Antibody substitutions at the surface of SdhE

The target was SdhE from Ketobacter alkanivorans, an assembly factor from a family that helps attach FAD to succinate dehydrogenase. Its site consisted of helices and adjoining loops, where basic and acidic side chains accompanied a hydrophobic patch. The binder was an antibody Fv, numbered here sequentially along each chain. All structures, and all effects on binding, were computed rather than measured.

Target sequence: MSNQNLSQEEHVRRLRWQCRRGIKEVEVLLLPFFEERYPELSADDKLLFEKLLDQHDVEMFEWFTHRSRPEQPDLAHIVAMVLNRVGT

Starting antibody: VH: EVQLVESGPSLVKPSQTLSLTCSVTGDSSKYPIWNWIRKFPGNKLEFMGYIMSRGSLFYKPSLKSRISITRDTSKNQYFLQLNSVTAEDTATYYCARAEFGPGGQNILREYWGQGTSVTVSS VL: DIQMTQTTSSLSASLGDGITISCRASQDVDDLLNWYQQKPDGTVKLLIYYTDNLASGVPSRFSGSGSGTDYSLTISNLEQEDIATYFCQQRDSTPYTFGGGTKLEIK

Predicted starting complex, target first:
């Protein structure tokens, strides 16, 4: 698939739009992470964040609140990064 | 087809607790979000809060001290309690089921019950 | 809280006409704007979500538009079943808030 069909600005706008979620407890973690940390992620971690955005809100809510864990190690990695933005 | 029915008392005295039930029938959704909304006299709608079938809650901040939303998944029932009611809580109360597709808010399905009228009066 | 304003509280129109209902937000709501229909019998239905997406089963004579703070619902070729009150709702920020409604009557 061509990696030149979208301008970088259009791609970033689409991702920001994908951070808008129906469950606001999920959105309040995704959107600030996207704004503050995504620009500085490695290329591989940027792709993981994009994969995370394709998940369902209910699944991410459980992951972000520690009610379950992602089965896939790559999703577990990016979930941990999103949670670490806020710190404990 | 998914159907939602609100039930509960039509008259509640001031200072009492309003308790309403939302009963759900039809095809199950994988990721439902159950909302409570009320409509005041004069057509003002107010979003009150939601519960997911897995227990996540949101309450409108102005209601947070008085509101409780709970569920009984074995009966497909969702409940609203509103404590310390006044005449200002007189409204028609609705439950609504929402589901969002993966990837954000691009796909929204939402169904409402017919509502139940509640009057708060001496 | 984001205030949603529908300045027209009621409209009368004839069968076959088109009408437009306006909704204004007190701040930019990033196109996260829904439209709901409440029939006289009290039933409520989602018509439009995210500014311009038709909900399942909604006739194509309904359409939505807008951006920023200004949004519109358009109904073309009015039918008797369109007698209802129409509400906008923003979903940009909690608590989600509704407009005051626009009641449509058909003469």
């Amino acid at each position: 698939m061509s990696n030149q069909n979208l301008s970088q600005e259009e791609h970033v706008r689409r991702l920001r739009w994908q951070c808008r979620r129906g469950i606001k407890e999920v959105e309040v973690l995704l959107l600030p992470f996207f704004e503050e940390r995504y620009p500085e992620l490695s290329a591989d971690d940027k792709l993981l964040f994009e994969k995370l955005l394709d998940q369902h809100d209910v699944e991410m809510f459980e992951w972000f609140t520690h009610r379950s864990r992602p089965e896939q190690p790559d999703l577990a990695h990016i979930v941990a990064m999103v949670l670490n933005r806020v710190g404990t | 087809e998914v159907q939602l029915v609100e039930s509960g008392p039509s008259l509640v005295k001031p200072s009492q607790t309003l308790s309403l039930t939302c009963s759900v029938t039809g095809d199950s959704s994988k990721y439902p979000i159950w909302n409570w909304i009320r409509k005041f006299p004069g057509n003002k709608l107010e979003f009150m809060g939601y519960i997911m079938s897995r227990g996540s809650l949101f309450y409108k901040p102005s209601l947070k001290s008085r509101i409780s939303i709970t569920r009984d998944t074995s009966k497909n029932q969702y409940f609203l309690q509103l404590n310390s009611v006044t005449a200002e809580d007189t409204a028609t109360y609705y439950c609504a089921r929402a589901e969002f597709g993966p990837g954000g808010q691009n796909i929204l399905r939402e169904y409402w019950g017919q509502g139940t009228s509640v009057t708060v009066s001496s | 809280d984001i205030q949603m304003t529908q300045t027209t509280s009621s409209l009368s129109a004839s069968l076959g006409d088109g009408i437009t209902i306006s909704c204004r937000a007190s701040q930019d709501v990033d196109d996260l704007l829904n439209w709901y229909q409440q029939k006289p019998d009290g039933t409520v239905k989602l018509l439009i979500y995210y500014t311009d997406n038709l909900a399942s089963g909604v006739p194509s004579r309904f359409s939505g538009s807008g951006s920023g703070t200004d949004y519109s619902l358009t109904i073309s070729n009015l039918e008797q079943e369109d007698i209802a009150t129409y509400f906008c709702q923003q979903r940009d920020s909690t608590p989600y808030t509704f407009g005051g409604g626009t009641k449509l009557e058909i003469k």

At the start, the heavy chain covered target Gly22, Ile23, His56, Val58 and Phe61, and heavy Arg54 formed a salt bridge with target Glu62. The light chain met target Trp17, Arg20 and Lys24, with light Asp30 and Asp92 both pairing with that arginine. Each mutant was compared with its parent, the best design up to that point.

The first substitution, heavy N106G, removed a CDR-H3 asparagine side chain that had no consistent contact with the target. The predicted effect was strongly negative, and the parent was kept. The mutant could not be placed reliably on the target, so contacts did not explain the loss. Glycine may have made the loop too flexible.

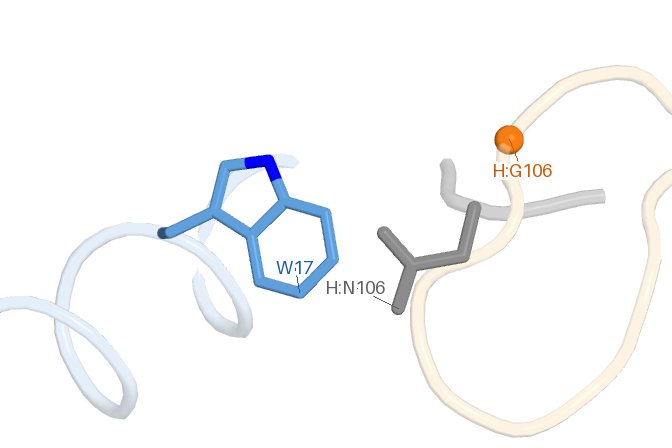
Heavy N106G overlaid on the parent's pose near target Trp17, with the old side chain gray, the new residue orange and the target blue. In every panel, a dashed line is a polar contact in that particular model; the text counts only contacts that most of the models share.

Heavy P102D put a carboxylate in place of the CDR-H3 proline that rested against target His56. This mutant was far inferior by the score and was dropped. No dependable binding pose emerged. Proline restricts the backbone, so its removal may have loosened the loop, and nearby target Asp54 could have repelled the added charge.

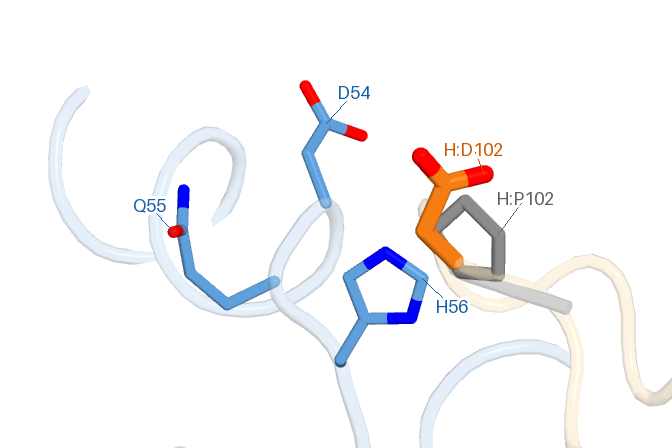
Heavy P102D beside target Asp54, Gln55 and His56.

Heavy G103E altered the next residue, a glycine that only grazed target Gln18, Arg21, Leu53, Asp54 and Gln55. It was predicted to be severely damaging, and glycine stayed. The mutant's position on the target was uncertain. A residue with so many neighbours probably had little room for a side chain, particularly an acidic one near target Asp54.

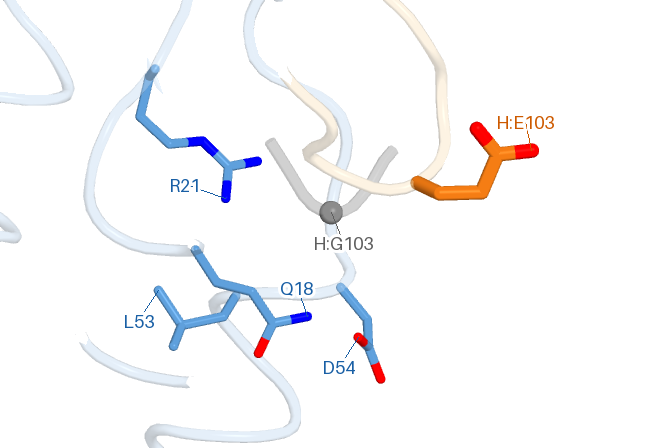
Heavy G103E among target Gln18, Arg21, Leu53 and Asp54.

In CDR-L1, light L32R replaced a leucine that lay against target Arg20. The predicted effect was positive, and this mutant became the parent. The arginine hydrogen-bonded to the backbone of target Arg21 and Gly22, lay along Lys24 and formed a salt bridge with Glu27. Its long chain and guanidinium tip apparently reached polar partners that leucine could not use, outweighing the closeness of the like-charged target Arg20.

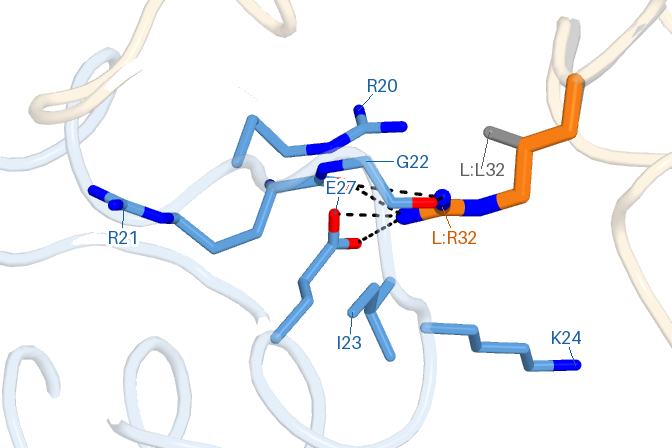
Light L32R, with the earlier binder overlaid on the mutant's pose, beside target Arg20 through Lys24 and Glu27.

Heavy S56F introduced a ring into CDR-H2, where the serine of this parent touched target Glu62 and hydrogen-bonded to it through both side chain and backbone. The substitution was predicted to be tolerated, without clear gain, and was not kept. Phenylalanine leaned on target Phe61 and Arg67, while hydrogen bonds appeared from heavy Arg54 to target Ser68 and from light Tyr50 to target Glu27. The new contacts seemed roughly to repay those given up.

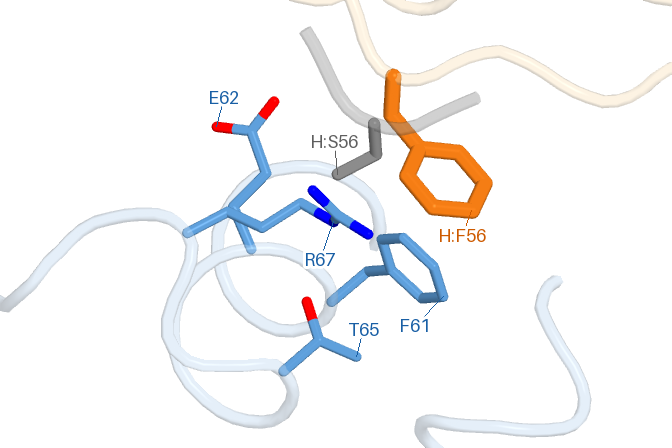
Heavy S56F with target Phe61, Glu62, Thr65 and Arg67.

Heavy F100W enlarged a CDR-H3 aromatic residue that covered target Gly22, Ile23 and Asp57 and hydrogen-bonded through its backbone to target His56. The mutant was superior by the score and was carried forward. Tryptophan had the same partners and the same hydrogen bond, so no new contact accounted for the gain. Its broader ring may have covered that surface more fully.

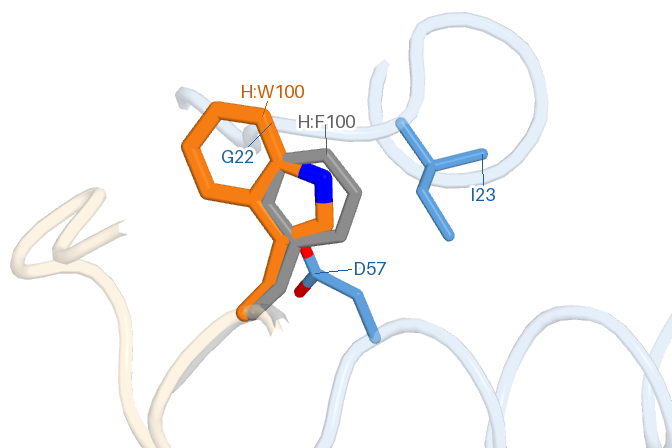
Heavy F100W against target Gly22, Ile23 and Asp57.

Heavy Q105R added a positive charge where the CDR-H3 glutamine now lay against target Trp17. The predicted effect was neutral, and glutamine was retained. The arginine packed against target Arg20 and Arg21, with its charge close to that of Arg20. Hydrogen bonds from heavy Gly103 to target Arg21 and from heavy Asn106 to target Gly22 disappeared. Repulsion and lost bonds plausibly cancelled any benefit from the packing.

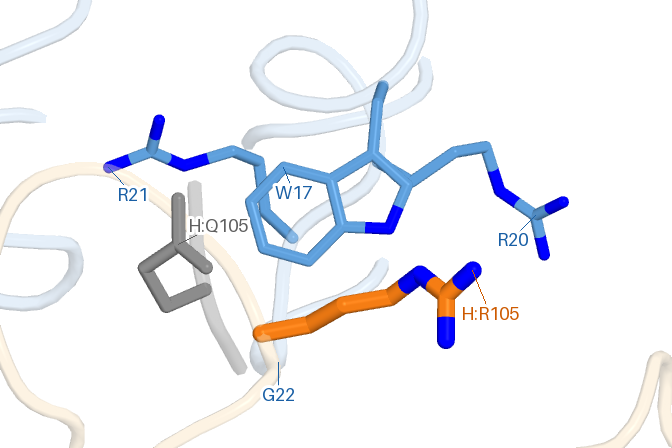
Heavy Q105R, with the earlier binder overlaid on the mutant's pose, near target Trp17, Arg20, Arg21 and Gly22.

Heavy P102K exchanged the proline on target His56 for a flexible, basic residue. It was predicted to be damaging and was set aside. Lysine reached target Asp54 and Gln55 as well as His56, but heavy Ser56 lost its packing and backbone bond with target Glu62, and heavy Asn106 lost its bond to target Gly22. Since both charges had fared poorly here, the shape imposed by proline was probably what mattered.

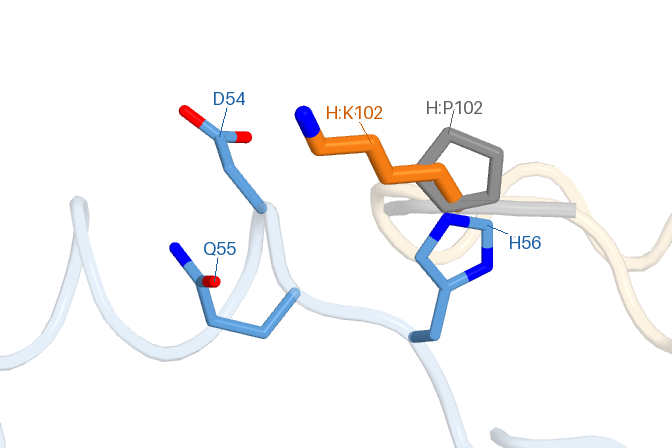
Heavy P102K beside target Asp54, Gln55 and His56.

Light R32V placed a small hydrophobic residue where arginine engaged the backbone of target Arg21 and Gly22, along with Lys24 and Glu27. The predicted effect was strongly negative, and the parent stood. No trustworthy arrangement of the complex was found. Valine presumably lacked both the reach and the polar groups to take over the arginine's role.

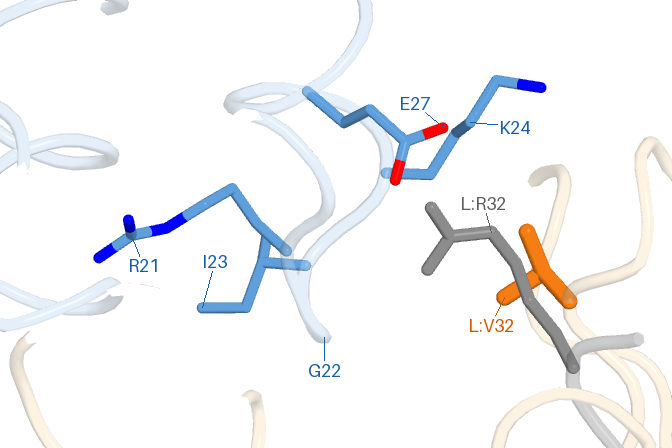
Light R32V with target Arg21 through Lys24 and Glu27.

Light R32T offered a short hydroxyl-bearing side chain in place of the same arginine, with its hydrogen bonds and its salt bridge to target Glu27. By the score it was far inferior, and it was discarded. Threonine merely brushed target Arg20 and Lys24. The heavy chain's contacts also changed: heavy Met52, Ser53 and the backbone of heavy Arg54 lost interactions with target Glu62, although heavy Arg54 gained a salt bridge there and heavy Ile33 met target Ile23. Polarity without length appeared insufficient.

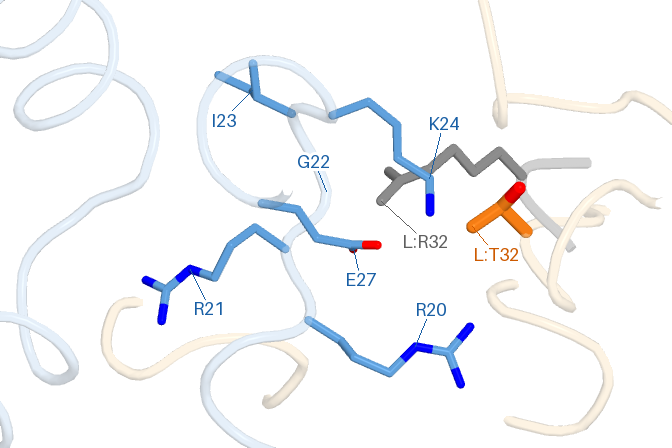
Light R32T with target Arg20 through Lys24 and Glu27.

Light R32Y put a long, uncharged side chain where arginine linked the target's loop backbone to its Glu27. The predicted effect was negative, though less so than with valine or threonine, and arginine remained. Tyrosine preserved the bond to the target Arg21 backbone and the contact with Lys24, and heavy Gln105 gained a backbone bond with target Arg20. However, the bond to target Gly22 was gone and the salt bridge had become a hydrogen bond. This suggested that both reach and charge contributed.

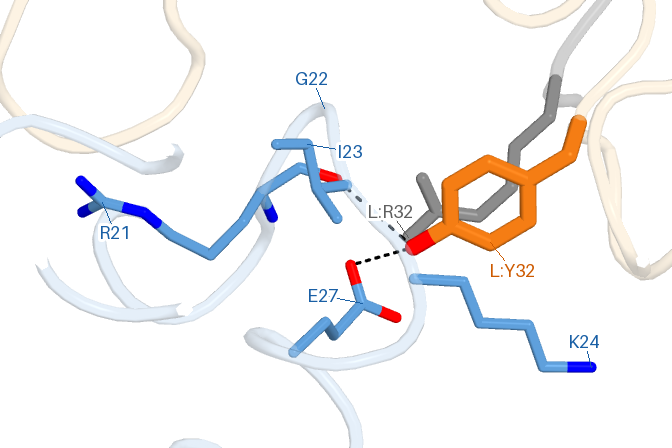
Light R32Y with target Arg21 through Lys24 and Glu27.

Heavy N106I replaced an asparagine that, in this parent, touched target Arg21 and hydrogen-bonded to the Gly22 backbone. It was predicted to be highly damaging and was not adopted. Isoleucine touched both residues but could not supply the bond. In CDR-H2, heavy Arg54 gained salt bridges with target Glu59 and Glu62 but lost its bond to target Arg67, while heavy Met52 and Ser53 lost contacts with target Glu62. A branched, nonpolar group against polar backbone may have shifted the whole fit.

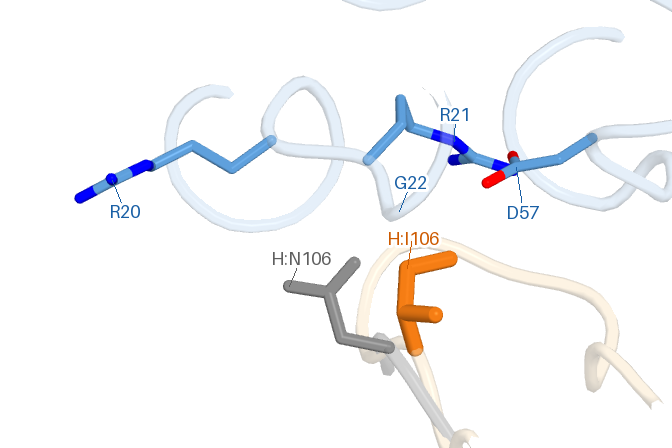
Heavy N106I near target Arg20, Arg21, Gly22 and Asp57.

Heavy Y31F removed the hydroxyl from a CDR-H1 tyrosine that lay across target His56, Val58 and Glu59 and hydrogen-bonded to the glutamate. The mutant was about level with its parent by the score, and tyrosine was kept. Phenylalanine preserved the packing without the bond, implying that the ring did most of the work.

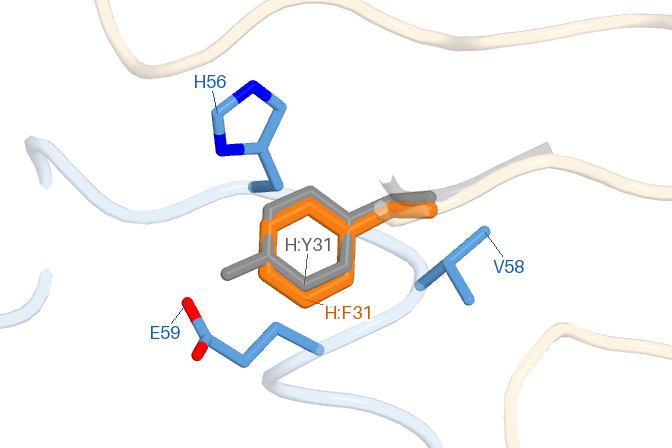
Heavy Y31F against target His56, Val58 and Glu59.

Heavy N106G was then made in the current parent, where the asparagine contacted target Arg21 and bonded to the Gly22 backbone. The predicted effect was negative, and asparagine stayed. Glycine made no lasting contact, heavy Trp100 lost its packing with target Ile23, and heavy Arg54 lost its backbone bond to target Arg67. The asparagine probably supported the loop as well as bonding to the target, which would also explain its importance in the starting design.

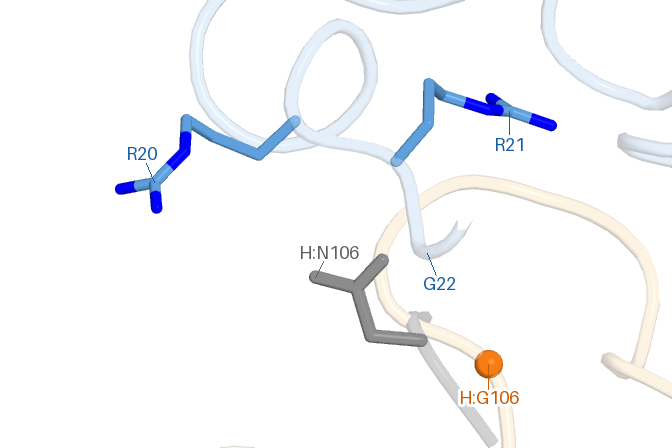
Heavy N106G near target Arg20, Arg21 and Gly22.

Heavy S53R replaced a CDR-H2 serine that hydrogen-bonded to target Glu62. The substitution was predicted to be advantageous, and the mutant became the parent. Arginine only skimmed target Val58, Glu59 and Glu62, so direct contacts did not explain the result. Longer-range attraction to the glutamates was one possibility.

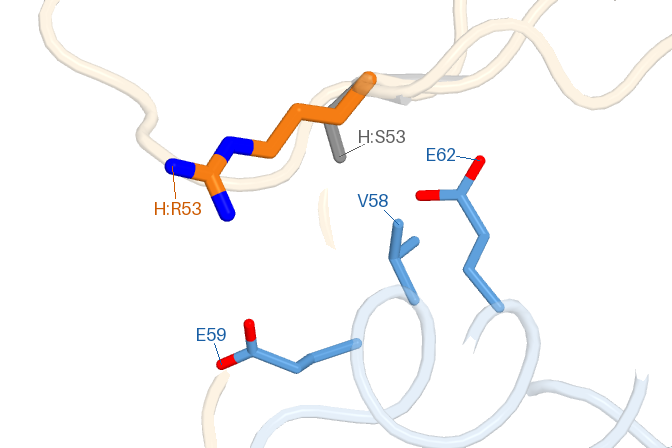
Heavy S53R near target Val58, Glu59 and Glu62.

Heavy P102K was repeated in this background, where proline still rested on target His56. The mutant was inferior by the score and was not retained. Lysine touched the same histidine and added no partner. The contacts offered no explanation, but the result again fitted a need for proline's rigidity.

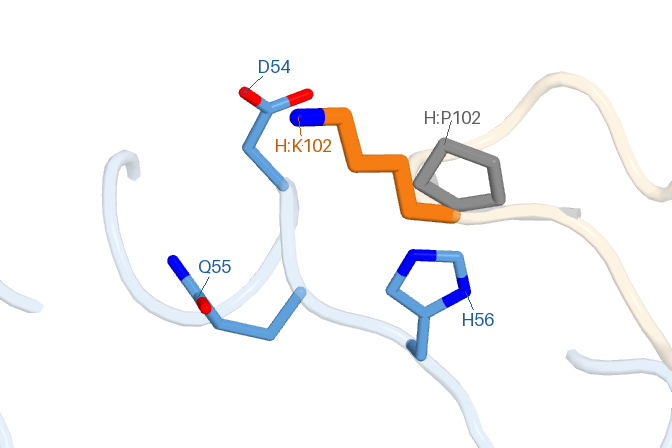
Heavy P102K with target Asp54, Gln55 and His56.

Heavy W100F restored the original ring where tryptophan covered target Gly22, Ile23 and Asp57 and bonded through its backbone to His56. The predicted effect was negative, so tryptophan remained. Phenylalanine kept the packing partners but lacked that bond, and the backbone of heavy Gly103 lost its bonds to target Arg21 and Gln55. The larger ring may have helped seat the neighbouring stretch of CDR-H3.

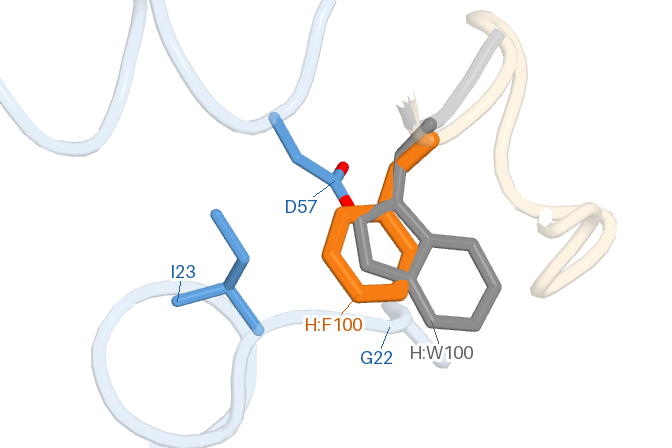
Heavy W100F against target Gly22, Ile23 and Asp57.

The best design overall was light L32R + heavy F100W + heavy S53R. It was far superior to the starting antibody by the score, and its interface was predicted with confidence.

Final antibody: VH: EVQLVESGPSLVKPSQTLSLTCSVTGDSSKYPIWNWIRKFPGNKLEFMGYIMRRGSLFYKPSLKSRISITRDTSKNQYFLQLNSVTAEDTATYYCARAEWGPGGQNILREYWGQGTSVTVSS VL: DIQMTQTTSSLSASLGDGITISCRASQDVDDRLNWYQQKPDGTVKLLIYYTDNLASGVPSRFSGSGSGTDYSLTISNLEQEDIATYFCQQRDSTPYTFGGGTKLEIK

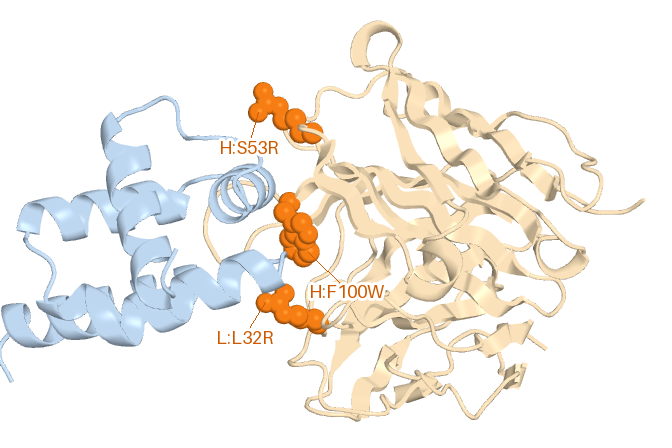
The final complex, with the target pale blue, the antibody pale orange and the side chains that differ from the start as orange spheres.

The predictions favored a binder that engaged the exposed backbone of target Arg21 and Gly22 from both chains. Light position 32 did best with arginine, long enough to bond there and also pair with target Glu27, and heavy position 106 with the small amide of asparagine. Elsewhere in CDR-H3, they favored tryptophan at heavy 100 over target Gly22, Ile23 and Asp57, together with proline at heavy 102 and glycine at heavy 103. Near target Val58, Glu59 and Glu62, either tested ring served at heavy 31, and arginine was preferred to serine at heavy 53. A ring at heavy 56 or a positive charge at heavy 105 brought no predicted gain. The changes to avoid were short or uncharged residues at light 32, charged replacements at heavy 102, glutamate at heavy 103, and glycine or isoleucine at heavy 106.